# Predicted effects of antibody mutations against a DUF1922 domain-containing protein

The target is a DUF1922 domain-containing protein from Candidatus Bathyarchaeota archaeon.

Target sequence: MFELASFYDVVCPHCGRIYKWCKYDLPIDKCENCGNKLAHEEDGELVWKEDVLVFGVWSNSAQVREVSERIRRKFEHKED

Starting antibody Fv, heavy (VH) and light (VL) chains, each numbered sequentially from its first residue: VH: EVQLQQSGPELVKPGASVKISCKASGYTRKYSFMNWMKQSPEKSLEWIGEIEMEDGETTDNQKFKAKATLTVDKSSSTAYMQLKSLTSEDSAVYYCARHPLEYWGQGTSVTVSS VL: DIVLTQSPASLAVSLGQRATISCRASESLRDDGINYLQWYQQKPGQPPKVLIYAGSQLVSGVPARFSGSGSGTDFSLNIHPVEEDDIAMYFCQQGVNLTATFGGGTKLEIK

None of these antibodies was made or tested; every structure and every effect on binding described here is a computed prediction.

1. The first mutant carried a single mutation, heavy H99→N, in CDR-H3. It was more likely to bind than the starting antibody, by the model, and became the parent sequence. Heavy H99 had packed against the target's F55, at the end of a strand, and W58, in the loop that follows. Heavy N99 instead placed a side-chain hydrogen bond on the backbone of the target's G56, between those two residues. A likely reason is that a small polar side chain suits this spot, where exposed backbone lies beside aromatic rings.

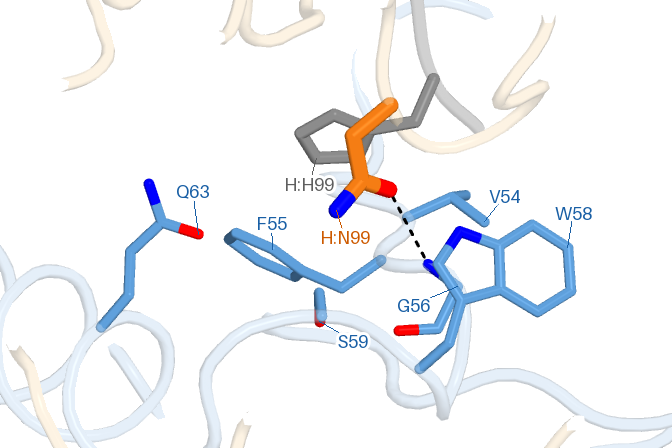
Close-up of heavy H99→N, with the old side chain in gray, the new one in orange and target residues including F55, G56 and W58 in blue. Here and below, any dashes link polar atoms that lie close in one sampled model; the text counts only contacts that most of the models share.

2. The next mutant combined heavy Y103→W in CDR-H3 with light A54→P in CDR-L2. By the model it was much less likely to bind, so the parent sequence stayed as it was. Heavy Y103 had packed on the target's L4, in a loop near the N-terminus, and light A54 on W21, in a strand. The mutant gave no reliable predicted complex, so its new contacts cannot be read. Tryptophan is bulkier than tyrosine and proline stiffens the backbone; either might have disturbed the fit, but the two were not tested apart.

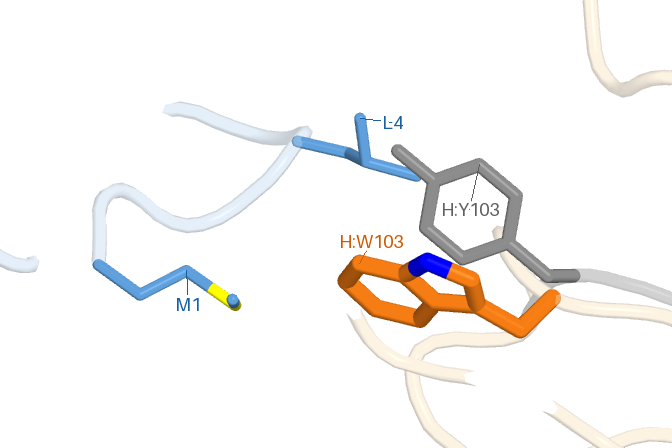
Close-up of heavy Y103→W, with the mutant laid onto the earlier design's pose and the target's M1 and L4 drawn.

3. Two heavy-chain mutations came next: T59→I in CDR-H2 and L101→H in CDR-H3. Together they made the antibody more likely to bind, by the model, and both were carried forward. Heavy T59 had only grazed the target's helical E66, whereas I59 packed on both Q63 and E66. Heavy L101 had made no lasting contact; H101 rested on M1. Nearby, heavy E57 gained a salt bridge with the target's R70. The larger nonpolar side chain at 59 probably covered more of the helix, though the pair's benefit cannot be divided between its members.

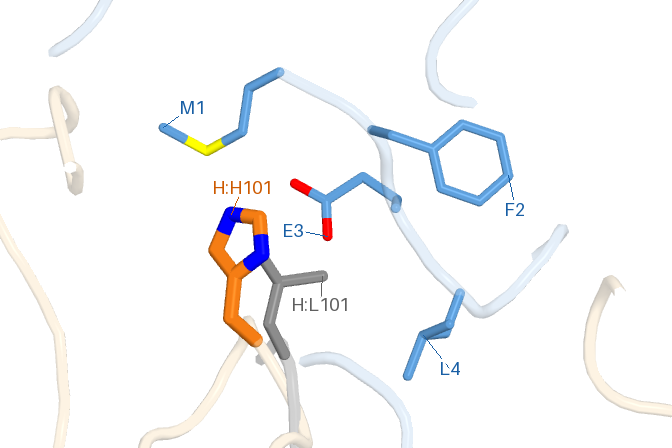
Close-up of heavy L101→H, with the target's M1, F2, E3 and L4 drawn.

4. This mutant put back two original heavy-chain residues, with I59→T and N99→H. The model judged it less likely to bind, and the parent sequence was kept. Heavy T59 fell back to a faint touch on the target's E66, losing the packing on Q63. Heavy N99 had packed on F55 and W58 and bonded to the backbone of G56 and W58; H99 packed only on S59. The salt bridge between heavy E57 and the target's R70 also disappeared. The result agrees with the earlier gains at both positions, presumably because less of the helix was covered and the backbone bonds were gone.

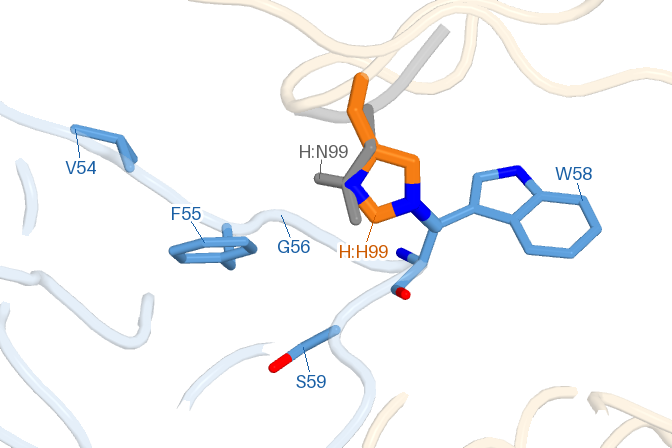
Close-up of heavy N99→H, with the target's V54, F55, G56, W58 and S59 drawn.

5. Here heavy Y31→R, in CDR-H1, was paired with light Q57→K, in CDR-L2. The double mutant was more likely to bind, according to the model, and both mutations joined the parent sequence. Heavy Y31 had packed on the target's D51 and L53. Arginine kept that packing, and its backbone now paired with the backbone of E50. On the light chain, K57 lay against W21 much as Q57 had. One plausible reason is charge, since heavy R31 brought a positive side chain to a stretch containing the acidic E50 and D51. The share owed to light K57 is unknown.

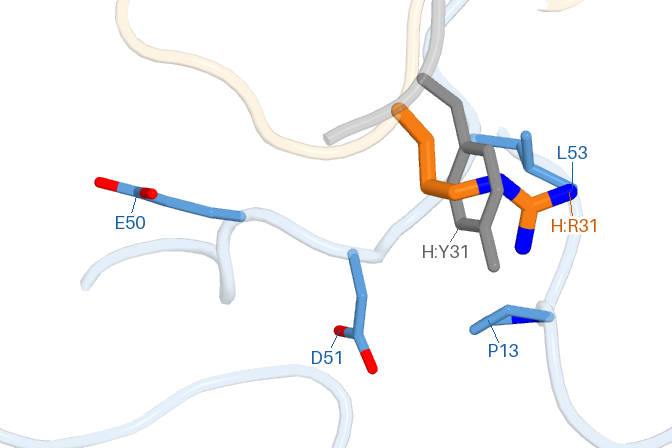
Close-up of heavy Y31→R, with the target's P13, E50, D51 and L53 drawn.

6. Light V96→S, in CDR-L3, was tried alone. The mutant was less likely to bind, by the model, and was dropped. Light V96 had only brushed the target's N60, S61, A62 and R65, while the backbone of S96 formed a hydrogen bond to S61. Elsewhere, heavy R29 gained a bond to Y24, but heavy N35 lost its packing on W58 and light Y53 its bond to the backbone of F7. With contacts both gained and lost, the interface does not clearly explain the drop.

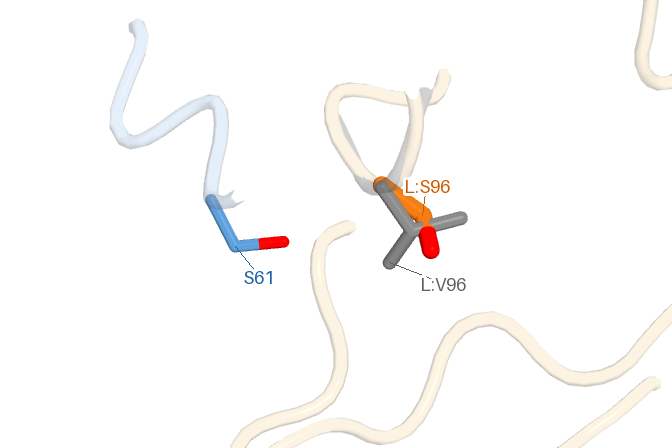
Close-up of light V96→S, with the target's S61 drawn.

7. The following mutant joined heavy R29→G, in CDR-H1, to light L98→P, in CDR-L3. It was much less likely to bind, by the model's estimate, and the parent sequence stood. Heavy R29 had reached the backbone of the target's K49, E50 and V52 and packed on E50; glycine barely met E50. The neighboring backbone bonds from heavy K30 and R31 to E50 were lost as well. Light P98 kept the packing on A62 but not on Q63. Removing a long, positively charged side chain beside acidic E50 probably hurt, although the proline may have contributed.

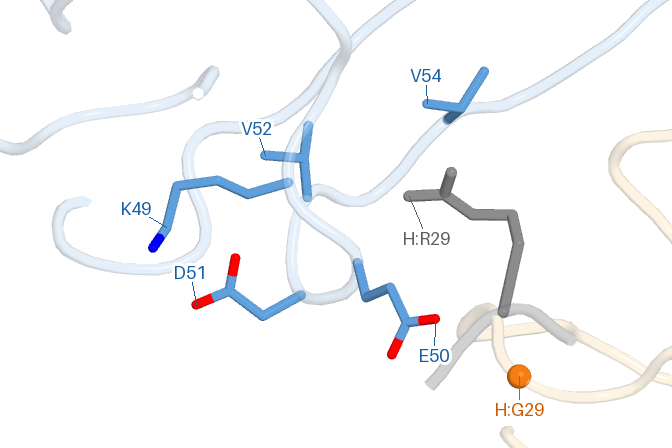
Close-up of heavy R29→G, with the target's K49, E50, D51, V52 and V54 drawn.

8. Two more heavy-chain mutations were combined, E50→V in CDR-H2 and H101→G in CDR-H3. This mutant was more likely to bind, in the model's view, and replaced the parent sequence. Neither old side chain had been doing much: heavy E50 only brushed the target's Q63 and V67, and H101 just reached E3. Afterward, V50 still touched Q63 lightly and G101 met nothing steadily. The contacts therefore do not explain the gain; they show only that little was given up.

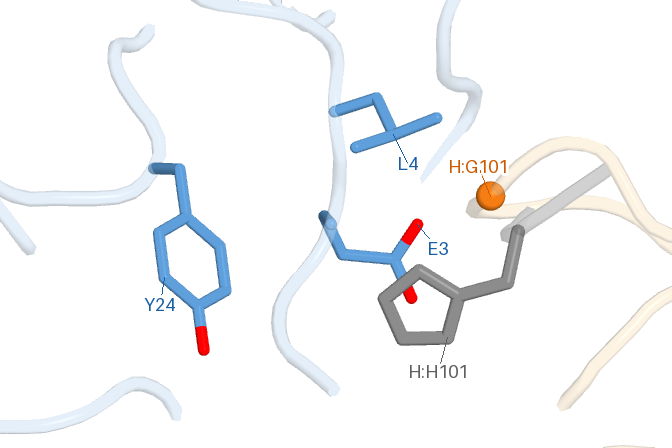
Close-up of heavy H101→G, with the target's E3, L4 and Y24 drawn.

9. Light Y36→Q, in CDR-L1, was a single mutation. By the model the mutant was less likely to bind, and light Y36 was retained. The tyrosine had hydrogen-bonded to the target's D9 and K20, both in strands, while packing on S59, N60 and S61. Glutamine kept only the packing on S61, and light D32 lost its salt bridge with K20. New bonds from heavy R29 to Y24 and heavy N99 to S59 did not make up for this. Glutamine is polar too, so the likely shortfall was the tyrosine's size and aromatic ring.

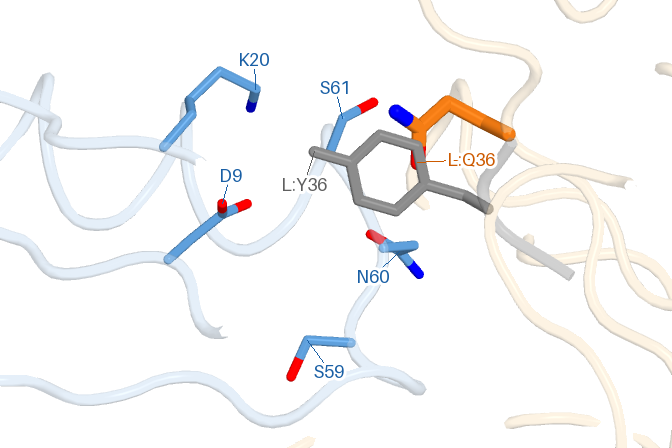
Close-up of light Y36→Q, with the target's D9, K20, S59, N60 and S61 drawn.

10. On the light chain, framework Y53→W was combined with G95→S in CDR-L3. The result was a mutant less likely to bind, by the model, and neither mutation was kept. Light W53 still packed on the target's A5, F7 and V57, but lost the tyrosine's hydrogen bonds to the backbone of S6 and F7. Light S95 kept its backbone pairing with S61 and added contacts to S59 and N60. The lost bonds at position 53 may account for the decline, but the mutations were not separated.

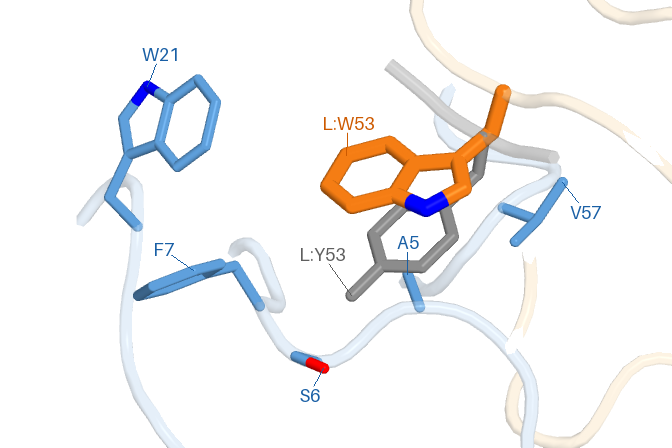
Close-up of light Y53→W, with the target's A5, S6, F7, W21 and V57 drawn.

11. Heavy R31→Y restored the original CDR-H1 residue, alongside heavy P100→S in CDR-H3. The model made this mutant less likely to bind, leaving the parent sequence unchanged. Heavy Y31 still packed on the target's D51 and L53 but lost the backbone pairing with E50. Heavy P100 had packed on V54; S100 only skimmed G56 and V57. Heavy N99 also let go of the G56 backbone. Losing positive charge near the acidic residues fits the outcome, as does losing nonpolar contact with V54.

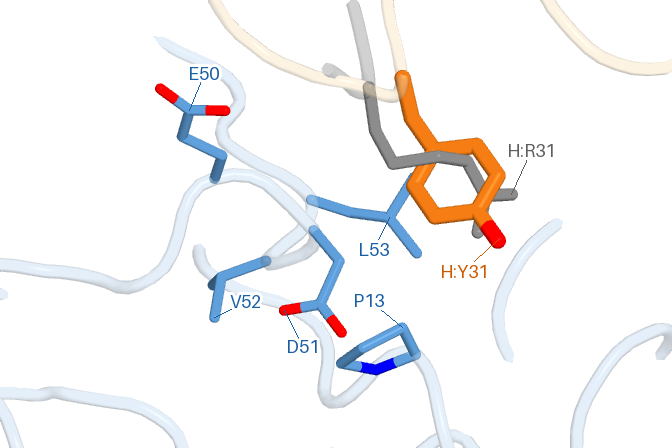
Close-up of heavy R31→Y, with the target's P13, E50, D51, V52 and L53 drawn.

12. Heavy I59→R, in CDR-H2, was tested with light Y36→T, in CDR-L1. This mutant was much less likely to bind, by the model, and was set aside. Heavy R59 formed a salt bridge with the target's E66 and still packed on Q63. However, heavy R31 now sat close to the like-charged R70, and heavy E57 lost its salt bridge with K74. Light T36 retained only a slight touch on S61, without the bonds to D9 and K20. Threonine is probably too small to replace the tyrosine, though the arginine may share the blame.

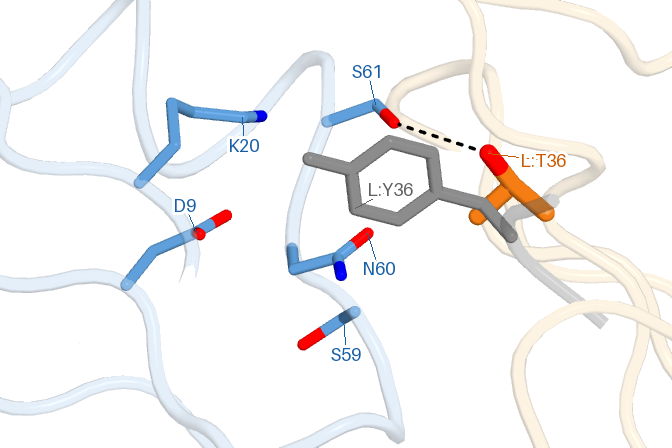
Close-up of light Y36→T, with the target's D9, K20, S59, N60 and S61 drawn.

13. The pair in this mutant was heavy E57→T, in CDR-H2, and light Y53→R, in the framework. It proved less likely to bind, by the model, and the parent sequence remained. Heavy E57 had formed salt bridges with the target's R70 and K74, whereas uncharged T57 barely reached R70. Light R53 bonded to the backbone of F7 and G56 and packed on W21 and V57, but gave up the packing on A5 and F7. Loss of the negative charge opposite two basic residues is a likely factor; how much light R53 mattered is unresolved.

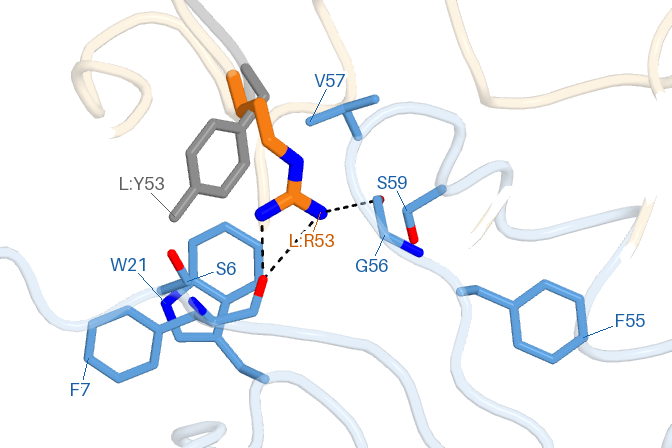
Close-up of light Y53→R, with the target's S6, F7, W21, F55, G56, V57 and S59 drawn.

14. Both CDR3 loops were altered next, through heavy N99→M and light Q94→W. The model rated the mutant much less likely to bind, and heavy N99 and light Q94 stayed. Heavy M99 packed on the target's G56 and W58 but lost both the contact with F55 and the hydrogen bond to the G56 backbone. Light Q94 had only grazed N60, and W94 found no steady partner. The backbone pairing of light G95 with S61 was lost too. Methionine's nonpolar side chain cannot replace asparagine's hydrogen bond, which probably explains part of the fall.

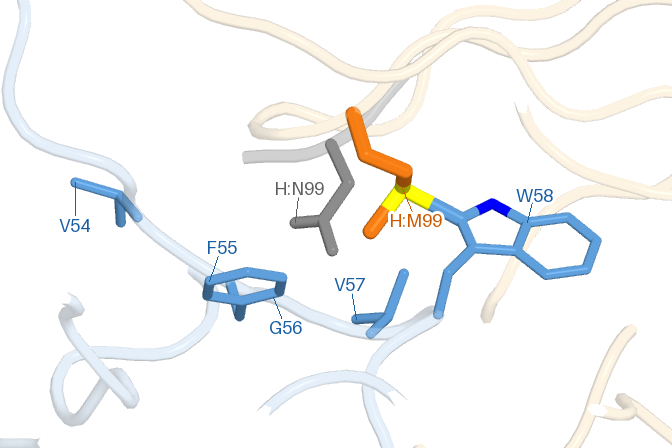
Close-up of heavy N99→M, with the target's V54, F55, G56, V57 and W58 drawn.

15. Histidine was introduced in both CDR3 loops, by heavy P100→H and light G95→H. This mutant was much less likely to bind, by the model, and was not adopted. Heavy H100 lost the proline's packing on the target's V54 and barely met W58. Light H95 looked productive by itself, packing on W58, S59 and N60, bonding to the S59 backbone and keeping its backbone pairing with S61. Yet heavy N99 lost its G56 bond and light I34 its packing on K20. The added bulk at light 95 may have shifted its surroundings, but the contacts do not settle which mutation did the harm.

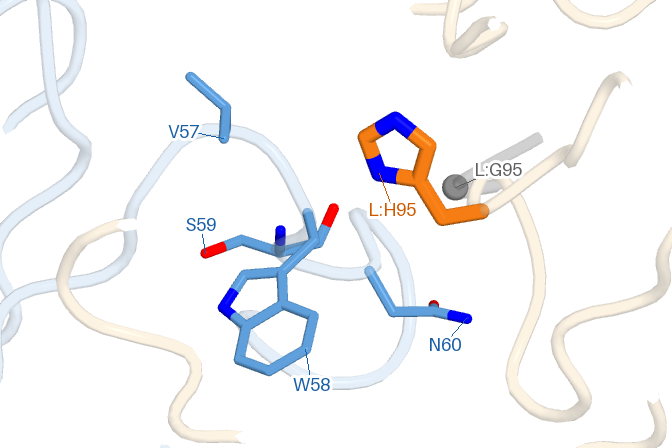
Close-up of light G95→H, with the target's V57, W58, S59 and N60 drawn.

16. Heavy R98→E, in CDR-H3, was joined with light Y36→W, in CDR-L1. The mutant was much less likely to bind, by the model, so the parent sequence was retained. Heavy R98 had only touched the target's W58 lightly, and E98 made no steady contact. Light W36 kept its packing on S59 and S61 but lost the hydrogen bonds to D9 and K20. Light I34 also lost its packing on K20. Since tryptophan is large and aromatic, the missing polar bonds are the likelier problem at light 36, with the charge reversal at heavy 98 a possible contributor.

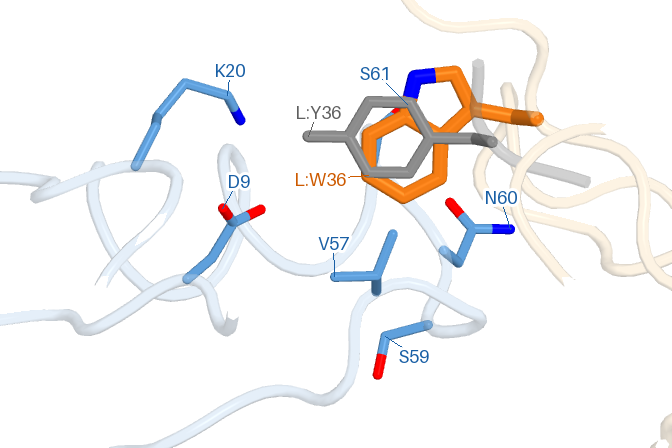
Close-up of light Y36→W, with the target's D9, K20, V57, S59, N60 and S61 drawn.

The overall best was therefore the parent sequence left by the eighth mutant. It carries heavy Y31→R, E50→V, T59→I, H99→N and L101→G, plus light Q57→K, and by the model it is much more likely to bind than the starting antibody.

Best antibody Fv, heavy and light chains: VH: EVQLQQSGPELVKPGASVKISCKASGYTRKRSFMNWMKQSPEKSLEWIGVIEMEDGETIDNQKFKAKATLTVDKSSSTAYMQLKSLTSEDSAVYYCARNPGEYWGQGTSVTVSS VL: DIVLTQSPASLAVSLGQRATISCRASESLRDDGINYLQWYQQKPGQPPKVLIYAGSKLVSGVPARFSGSGSGTDFSLNIHPVEEDDIAMYFCQQGVNLTATFGGGTKLEIK

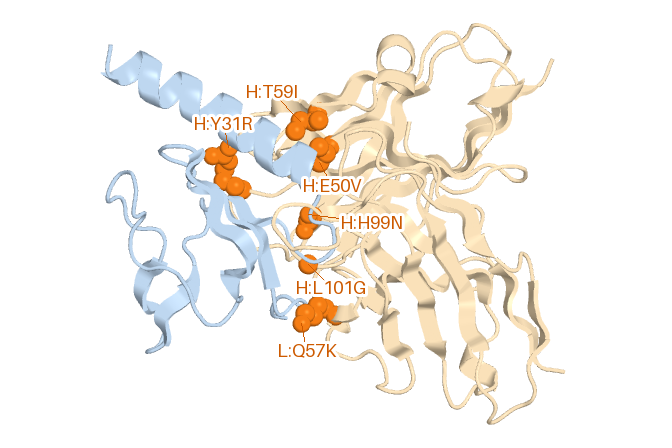
The whole final complex, with the target in pale blue, the binder in pale orange and the side chains that differ from the start as orange spheres.

What this target wants from a binder, as far as the predictions go, is a different chemistry in each region. Along the acidic stretch at E50 and D51, they favor positive charge from heavy CDR-H1. Arginine at heavy 29 and 31 fits that pattern, although each was changed only alongside another residue. Against the helix, they favor a nonpolar side chain at heavy 59, over Q63 and E66, and an acidic one at heavy 57, facing R70 and K74. Threonine and arginine at 59, and threonine at 57, all came in less favorable combinations.

Around F55, G56 and W58, the predictions favor asparagine at heavy 99, a small polar residue that can bond to the backbone while lying beside the rings. Its advantage over histidine was seen in isolation; the case against methionine comes from a double mutant. Proline at heavy 100, packed on V54, also seems worth keeping, since serine and histidine there both appeared in poorer pairs.

On the light chain, tyrosine at 36 has the strongest support. It combines aromatic packing on S59, N60 and S61 with hydrogen bonds to D9 and K20, and glutamine, threonine and tryptophan each failed to supply both. Glutamine was the only one tested alone. Tyrosine at light 53 plays a similar double role against A5, F7, V57 and the nearby backbone, and glycine at light 95 is the safer choice, with less certainty in both cases.

The predictions advise against trading these bonding side chains for ones that only fill space, and against removing charges that face opposite charges. They also caution against judging a mutation by its new contacts alone: light S96 and H95 both gained some, in mutants that were less likely to bind by the model.